# An antibody Fv against a DUF4351 domain-containing protein

A proline sits in a short loop between two helices of the target, a DUF4351 domain-containing protein from a Deltaproteobacteria bacterium. The binder, an antibody Fv, straddles this loop. Every structure and effect on binding described here comes from computation, not experiment.

Target: MSLNLKDWQPESEFLRALDARQEAAIEARGYERAFERAFERGFKLGLVQGVQLVVLQMLDQRFGPLPAKVAKRIDRATFAELNIWSARLLDAKTLAEVFQSASRAKSSAK

Starting design: VH: QVQLVQSGAEVKKPGASVKVSCKASGYTLTNFSTHWVRQAPGQGLEYMGWINPNSGKTNYAQKFQGRVTMTRDTSISTVYMEVRRLRSDDTAVYYCATYLPNKYVWGQGTLVTVSS VL: DIVMTQSPSSLSASVGDRVTITCRASQNNDDLAHWYQHEPGKAPKLLIYADDDLAGGVTSRFSGSGSGTDFTLTISTLQPEDFATYYCLQHFGNGETFGGGTKVDIK

Modelled complex:
Amino acid sequence: MSLNLKDWQPESEFLRALDARQEAAIEARGYERAFERAFERGFKLGLVQGVQLVVLQMLDQRFGPLPAKVAKRIDRATFAELNIWSARLLDAKTLAEVFQSASRAKSSAK
Amino acid sequence: QVQLVQSGAEVKKPGASVKVSCKASGYTLTNFSTHWVRQAPGQGLEYMGWINPNSGKTNYAQKFQGRVTMTRDTSISTVYMEVRRLRSDDTAVYYCATYLPNKYVWGQGTLVTVSS
Amino acid sequence: DIVMTQSPSSLSASVGDRVTITCRASQNNDDLAHWYQHEPGKAPKLLIYADDDLAGGVTSRFSGSGSGTDFTLTISTLQPEDFATYYCLQHFGNGETFGGGTKVDIK
């Protein structure tokens, strides 16, 4: 007893096509999310690297060649730290004044 | 690609002067100081000083005060180092260098030979 | 002027040896040191950035440390390409100062 191959096969192909489209849509959403996270990570890294470059240029222009400790600190700095230091560069009289610690700053304000 | 290219080897007589050039590419010369270092045969690395190519400000190691002059021509992205009143113990390979963020770049070196 | 005293001035070692080189600053500048490898005919090569950071492309066989005025470079397992002269470098107010160098020769 043979089944109606035409009716069964067209429906089976239709269901396989729907599954393939659903899998492709899932993959596309996964790829899009991965791309967006990679782009966001790359953008944030680029901002930090750009500010690092500008801060190093300003320090070199104002104070000349930098001690290794300062250069290392800039290399490892967060975006927030770089913003604080870049703001201080305009008024700092010495290299040390750019990098004042929070605890030292509190003590001075007393 | 960041690169420092120096002028070619020179042979000089005692009492003459030598001027070594260092051309920067791949970065803006005026953004960072350029350093000069030399090595005489059989000797260690010897720091000579630096120039700020933007302002023209220089700082020379004590040994070289009065005999060394560093200058620049920013229009061709080039710094110069001149040693006057050459002596036989000025025979050395002379290097320029710059310390960029996350990258340290040296020129290929320029051999200066001082002999009669 | 400030002096970086490097020791030993030379040493003989075999491939596979652990090599330790020291550098002492004449005064405490509250700073870190760089380490360079130099082969005749080539430009100096930065190995260790600011005491203990490996420069780009440098193998982990190299390591460094520092405390106060004392700085150390270590080569954990000496390789044929490591026979060179090594220099410490530190910034001092007027510029930079190299140590006298340590030549590492094959035994």

Numbering is sequential along each chain. Binder residues carry VH or VL; unprefixed residues belong to the target. Initially, VH meets the helix bearing Asp60 and Gln61, VL meets the helix bearing Lys69 and Lys72, and both touch the loop at Pro65. Each mutant is compared with the working design, the best so far.

## VH Trp50→Met + VL Asp31→Gln + VL Leu32→Tyr + VL Tyr49→Leu

Q: Does the binder bind better with these changes?

A: No, the prediction is far worse, and the starting design stays. Previously, VH Trp50 covered Gly64 and Pro65, VL Asp31 and VL Tyr49 hydrogen-bonded to the target backbone, and VL Leu32 touched Lys69. The mutant cannot be placed reliably, so which disruption matters is unclear.

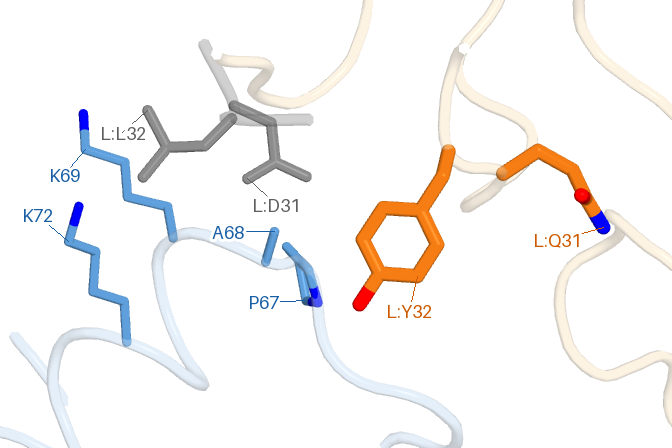
VL Asp31→Gln + VL Leu32→Tyr overlaid on the earlier pose near Ala68 and Lys69, with old side chains gray, new ones orange and target residues blue. In every panel, a dashed line is a polar contact in that particular model; some don't hold up in repeat predictions, and the text doesn't count them.

## VH Pro101→Arg + VL Asp31→Glu + VL Leu32→Pro

Q: In which direction does predicted binding move?

A: Sharply downward, so the mutant is discarded. VH Pro101 lay against Leu53 and Leu56, and the two VL residues against Pro67 to Lys69. No dependable pose emerges. Proline restricts the backbone, so VL Pro32 might distort CDR-L1.

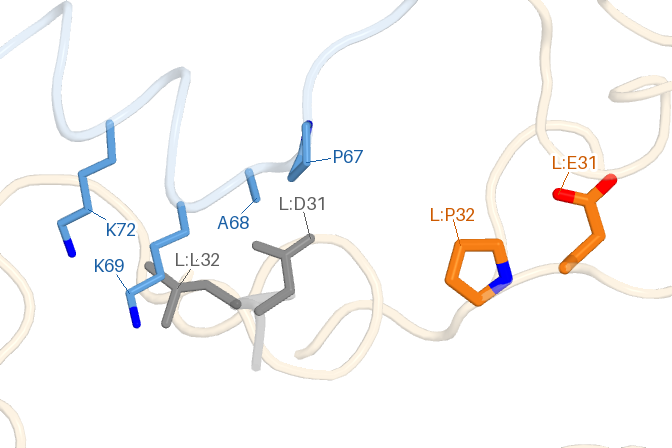
VL Asp31→Glu + VL Leu32→Pro overlaid on the earlier pose near Pro67, Ala68 and Lys69.

## VH Thr30→Asp + VH Phe32→Tyr + VL Asp30→Tyr

Q: If we make these changes, do we lose affinity?

A: Yes, predicted affinity falls steeply, and none is kept. The backbone of VH Thr30 bonded to Gln61, VH Phe32 rested on Leu53 and Gln57, and VL Asp30 paired with Lys69. Tyrosine cannot form that salt bridge, a plausible cost, but the new pose is too uncertain to interpret.

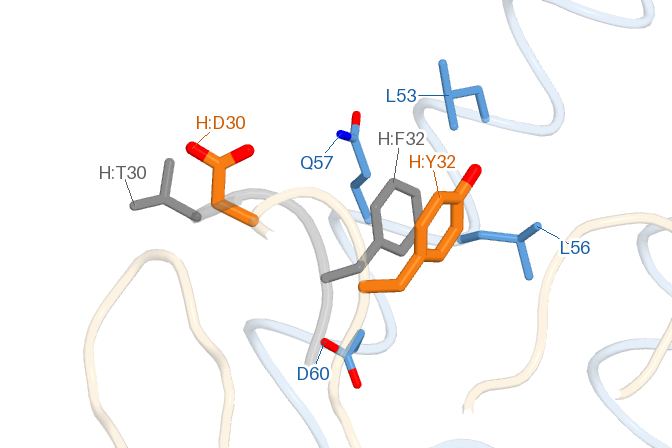
VH Phe32→Tyr + VH Thr30→Asp near Leu53, Leu56, Gln57 and Asp60.

## VH Asn54→Lys + VH Pro101→Arg + VH Tyr104→His

Q: How would you characterise this mutant's effect?

A: Favourable: predicted binding improves, and this becomes the working design. In CDR-H3, VH Arg101 gives up proline's contact with Leu53 but keeps Leu56, touches Gln49 and forms a salt bridge with Asp75. Its long stem and charged tip suit a greasy patch with an acid nearby, which may explain the gain.

VH Lys54 rests on Gln61 where asparagine hydrogen-bonded, and VH position 104 makes no lasting contact either way.

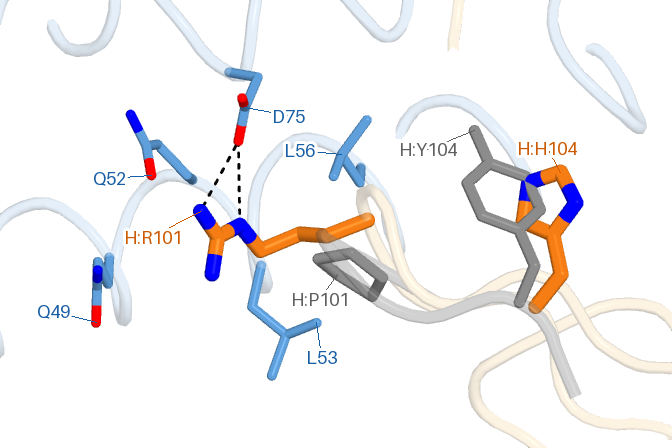
VH Pro101→Arg + VH Tyr104→His with Gln49, Leu53, Leu56 and Asp75.

## VH Leu29→Ile + VL Asp31→Glu

Q: If built, would this mutant beat the working design?

A: Most likely, according to the prediction, and both changes carry forward. VL Glu31 keeps the backbone hydrogen bonds to Ala68 and Lys69 and now packs against Ala68 as well as Pro67. An acid suits the start of a helix, where backbone NH groups lack partners.

VH position 29 stays off the target, though nearby VH Phe32 gains contact with Asp60 and VH Asn31 loses its bond to Gln57. Either change could be responsible.

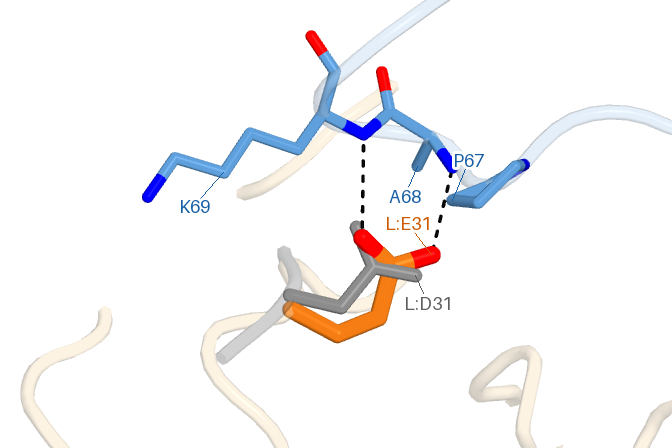
VL Asp31→Glu beside Pro67, Ala68 and Lys69.

## VH Tyr99→Leu + VH Leu100→Ile + VL Gly95→Leu + VL Glu96→Phe

Q: In your view, do these changes make the binder stick better?

A: Yes, modelled binding improves, giving a new working design. None of the original residues touched the target steadily, and among the replacements only VL Phe96 does, settling against Pro65. Aromatic rings pack well on proline.

Nearby in CDR-L3, VL His91 and VL Asn94 gain backbone hydrogen bonds to Pro65 and Phe63, while VL Asp53 loses Arg76. A better fit around the target loop is plausible, though no single change is isolated.

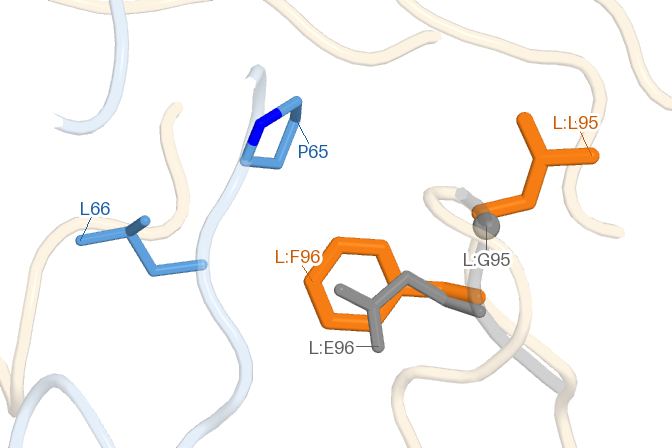
VL Glu96→Phe + VL Gly95→Leu near Pro65 and Leu66.

## VH Thr30→Asn + VL Glu31→Asp + VL Leu32→Ala

Q: Does this combination bind the target better?

A: No, it is predicted to be about the same, and the working design stands. VH Asn30 loses the backbone bond to Gln61, but VH Asn31 picks one up. VL Asp31 preserves glutamate's contacts, suggesting either acid serves. VL Ala32 only grazes Ala68 and Lys69, so leucine's packing there seems dispensable.

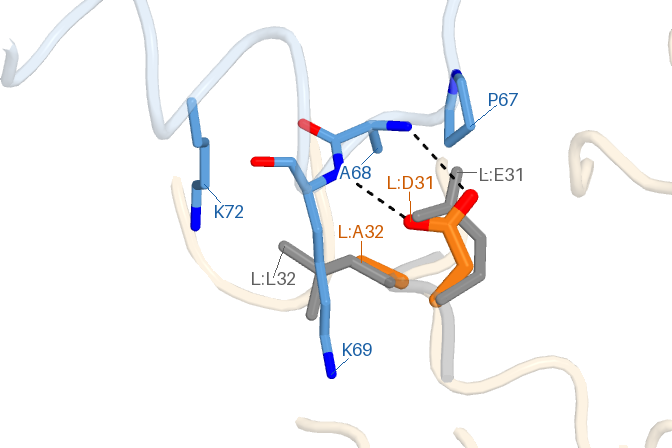
VL Glu31→Asp + VL Leu32→Ala beside Pro67, Ala68 and Lys69.

## VH Phe32→Tyr + VH Ser33→Asn + VH Asn52→Ser

Q: Which way does binding shift for this mutant?

A: Downward in the prediction, so it is dropped. VH Tyr32 hydrogen-bonds to Gln57 but leaves Leu53, Leu56 and Asp60, which phenylalanine covered. VH Asn33 still bonds to Asp60 but loses Pro65, and the shorter VH Ser52 no longer holds Gln61. The new polar contacts apparently fail to repay these losses.

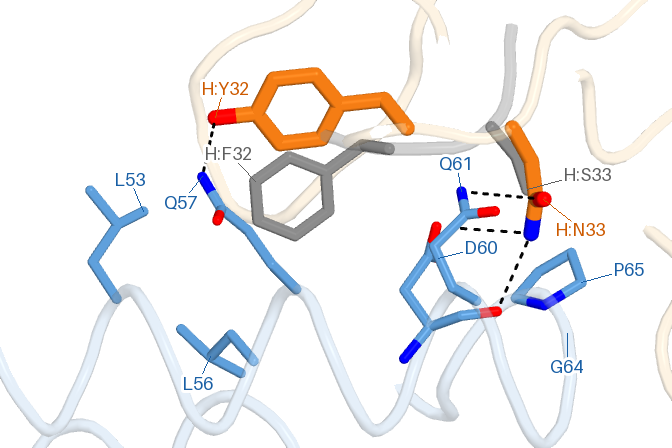
VH Phe32→Tyr + VH Ser33→Asn near Leu53, Leu56, Gln57, Asp60 and Pro65.

## VH Asn52→Lys + VL Asp30→Asn + VL Leu32→Val

Q: Do these changes cost affinity?

A: Yes, heavily by prediction, and they are discarded. VH Asn52 bonded to Gln61, while VL Asp30 and VL Leu32 met Lys69. Neutral asparagine forfeits the salt bridge, and lysine may crowd CDR-H2. Without a trustworthy pose, both explanations remain guesses.

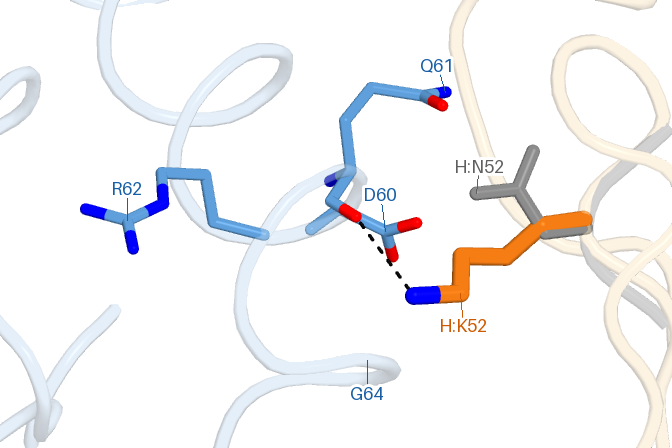
VH Asn52→Lys near Asp60, Gln61, Arg62 and Gly64.

## VH Asn31→Leu + VH His35→Phe + VH Lys54→His

Q: What effect does this set have on binding?

A: A strongly unfavourable one, as modelled, so the working design stays. The new residues keep their predecessors' partners: Gln57, Pro65 and Gln61, respectively. However, VL His91 and VL Asn94 lose their bonds to the loop backbone. Perhaps VH Phe35 shifts that loop; the direct contacts do not explain the drop.

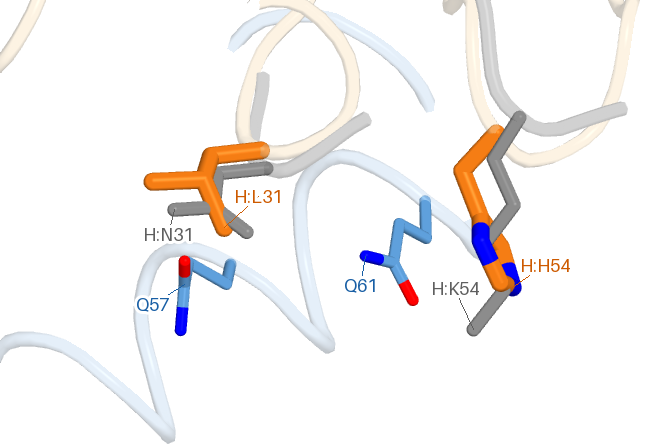
VH Asn31→Leu + VH Lys54→His beside Gln57 and Gln61.

## VH His35→Leu + VH Asn52→Thr + VH Lys54→Ala + VL Glu31→Asp

Q: Would this mutant outdo the working design?

A: Probably not; it is predicted to fall short and is set aside. VH Leu35 still touches Pro65 and VH Ala54 still touches Gln61, but VH Thr52 only packs where asparagine hydrogen-bonded to Gln61. VL Asp31 keeps its backbone bonds with less packing, and VL Asn94 releases Phe63. Since VL Asp31 was tolerated earlier, the VH changes look likelier causes.

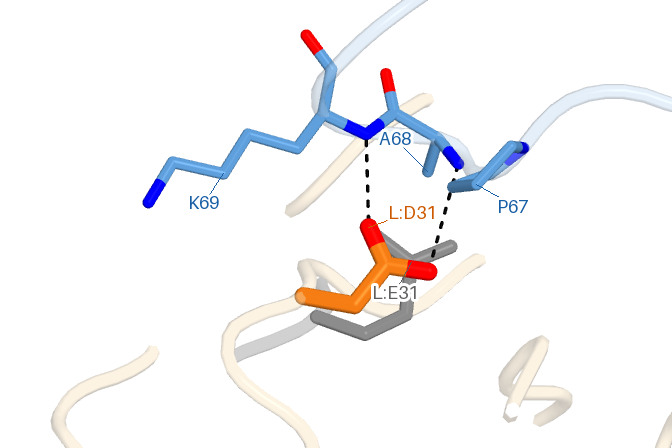
VL Glu31→Asp beside Pro67, Ala68 and Lys69.

## VL Glu31→Val + VL Asp52→Phe + VL Asn94→Asp

Q: Would you expect these changes to tighten the grip?

A: No, computed binding is far worse, and none carries forward. All three positions disengage. Valine's side chain cannot accept hydrogen bonds from Ala68 and Lys69, phenylalanine cannot form a salt bridge with Lys72, and aspartate loses the bond to Phe63. That last loss may reflect asparagine's ability to donate to a backbone carbonyl.

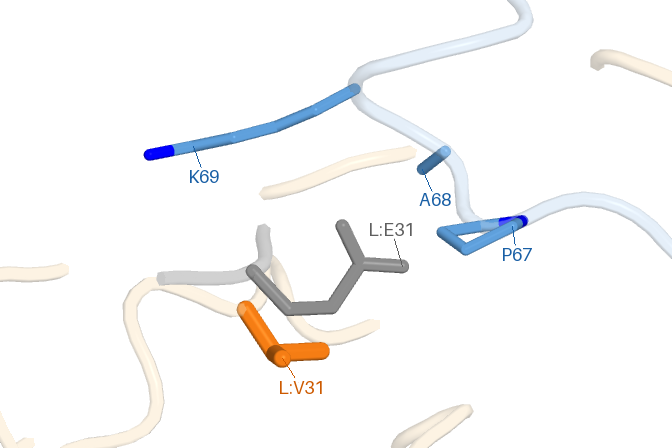
VL Glu31→Val beside Pro67, Ala68 and Lys69.

## VH Arg101→Asn + VL Ala50→Leu

Q: Does the binder do better with this pair?

A: No, it is predicted to bind far worse and is dropped. VH Asn101 keeps Leu56 but loses the Asp75 salt bridge. In CDR-L2, VL Leu50 spreads over Ala68, Ala71 and Lys72 but loses alanine's backbone bond to Lys72. VL Asp53 also leaves Lys72 and sits near the like-charged Asp75. Extra packing seems poor compensation for disrupted charge pairs.

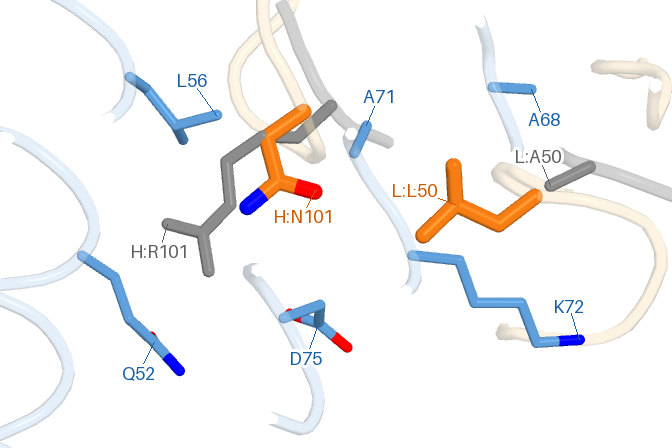
VL Ala50→Leu + VH Arg101→Asn with Leu56, Ala68, Ala71, Lys72 and Asp75.

## VH Asn52→Arg + VL Glu31→Tyr + VL Asp52→Thr + VL His91→Phe

Q: In which direction do these changes take binding?

A: Steeply downward, by prediction, leaving the working design in place. The original residues made polar contacts with Gln61, the Ala68 and Lys69 backbone, Lys72 and the Pro65 backbone, respectively. Replacing them together may remove too many anchors, but no credible pose is available to check.

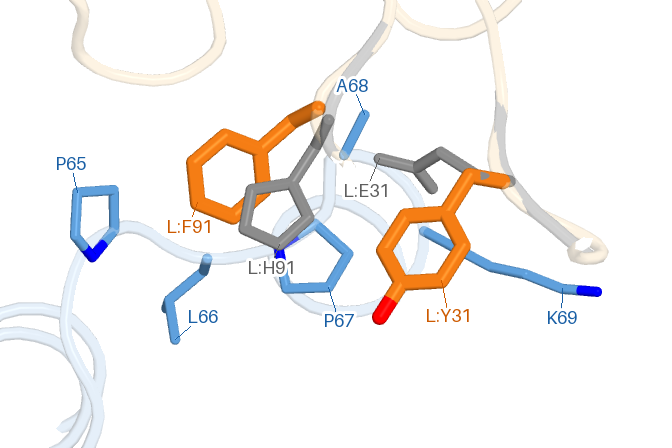
VL His91→Phe + VL Glu31→Tyr overlaid on the earlier pose along Pro65 to Lys69.

## VH Asn31→Ala + VH Phe32→Trp

Q: If we make this pair, do we lose affinity?

A: No, predicted affinity is about level, and the working design remains. In CDR-H1, VH Ala31 still touches Gln57 and adds a backbone bond to Gln61. VH Trp32 covers Leu53, Leu56, Gln57 and Asp60 just as phenylalanine did, suggesting room for a larger ring but no evident reward.

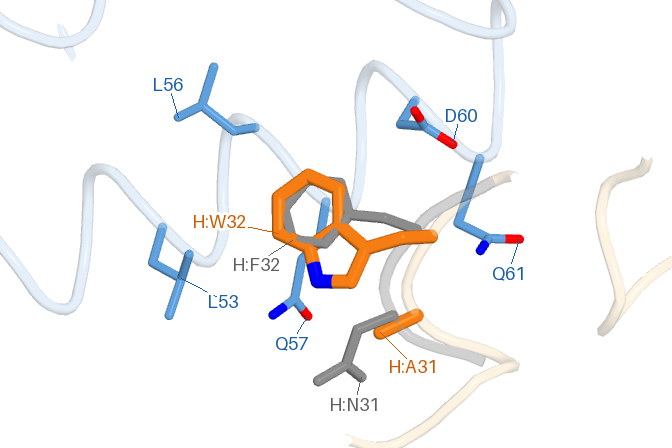
VH Phe32→Trp + VH Asn31→Ala with Leu53, Leu56, Gln57, Asp60 and Gln61.

## VH Trp50→Leu + VL His91→Met

Q: How does this pair affect binding?

A: Very unfavourably in the model, so it is discarded. VH Leu50 touches Pro65 but loses tryptophan's contact with Gly64. VL Met91 packs along Pro65 to Pro67 without histidine's backbone hydrogen bond. VH Ser33 and VL Phe96 also lose Pro65, suggesting that the pocket around the proline loosens.

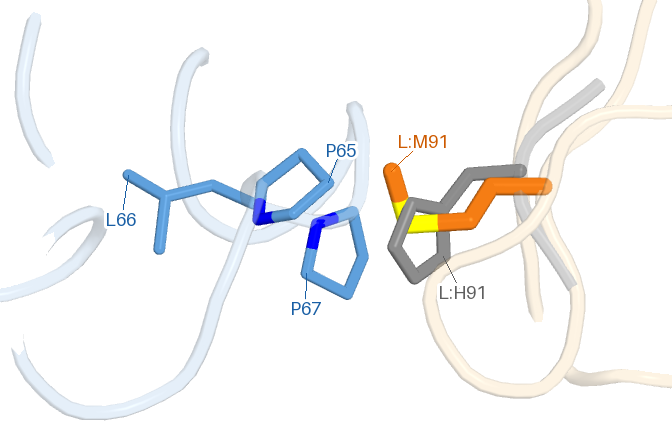
VL His91→Met beside Pro65, Leu66 and Pro67.

## VH Phe32→Arg + VL Asn94→Phe

Q: Once built, would this mutant surpass the working design?

A: Probably not; predicted binding is worse, and it is dropped. Like tyrosine earlier, VH Arg32 bonds to Gln57 but abandons Leu53, Leu56 and Asp60. VL Phe94 merely brushes Phe63 and Pro65, losing the backbone bond. Either loss could contribute.

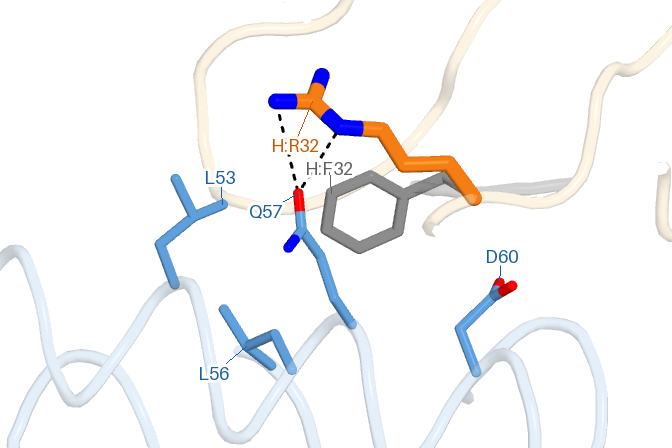
VH Phe32→Arg with Leu53, Leu56, Gln57 and Asp60.

## The resulting design

The best design carries VH Leu29→Ile + VH Asn54→Lys + VH Tyr99→Leu + VH Leu100→Ile + VH Pro101→Arg + VH Tyr104→His + VL Asp31→Glu + VL Gly95→Leu + VL Glu96→Phe. It is predicted to bind far better than the start, with a confidently modelled interface.

Final design: VH: QVQLVQSGAEVKKPGASVKVSCKASGYTITNFSTHWVRQAPGQGLEYMGWINPKSGKTNYAQKFQGRVTMTRDTSISTVYMEVRRLRSDDTAVYYCATLIRNKHVWGQGTLVTVSS VL: DIVMTQSPSSLSASVGDRVTITCRASQNNDELAHWYQHEPGKAPKLLIYADDDLAGGVTSRFSGSGSGTDFTLTISTLQPEDFATYYCLQHFGNLFTFGGGTKVDIK

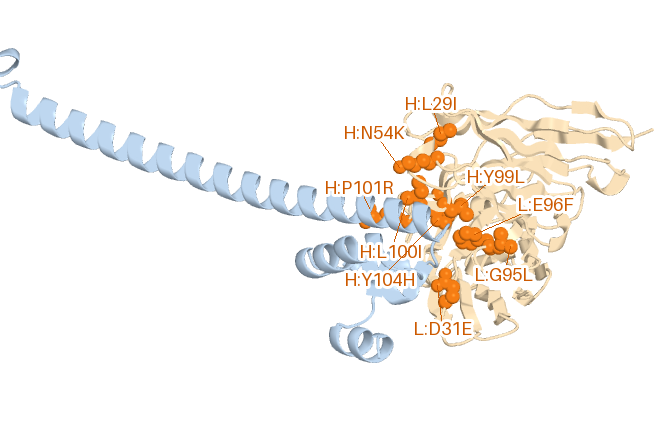
The whole final complex, with the target pale blue, the binder pale orange and side chains that differ from the start as orange spheres.

## What this target wants

Because changes came in groups, each positional preference is an inference. Around Pro65, the predictions favour a pocket of rings: VH Trp50, VH His35 and VL Phe96, with VL His91 and VL Asn94 hydrogen-bonding to the loop backbone.

On the helix before the loop, they favour phenylalanine or tryptophan at VH 32 over Leu53 and Leu56, with VH Ser33 and VH Asn52 bonding to Asp60 and Gln61. On the helix after it, they favour an acid at VL 31 for the exposed backbone, acids at VL 30, 52 and 53 for Lys69 and Lys72, and VH Arg101 reaching Asp75. VH 31 and VL 32 appear to tolerate alanine.

The predictions argue against polar-tipped side chains at VH 32, extra bulk at VL 50, and trading salt bridges or bonds to the target backbone for hydrophobic packing.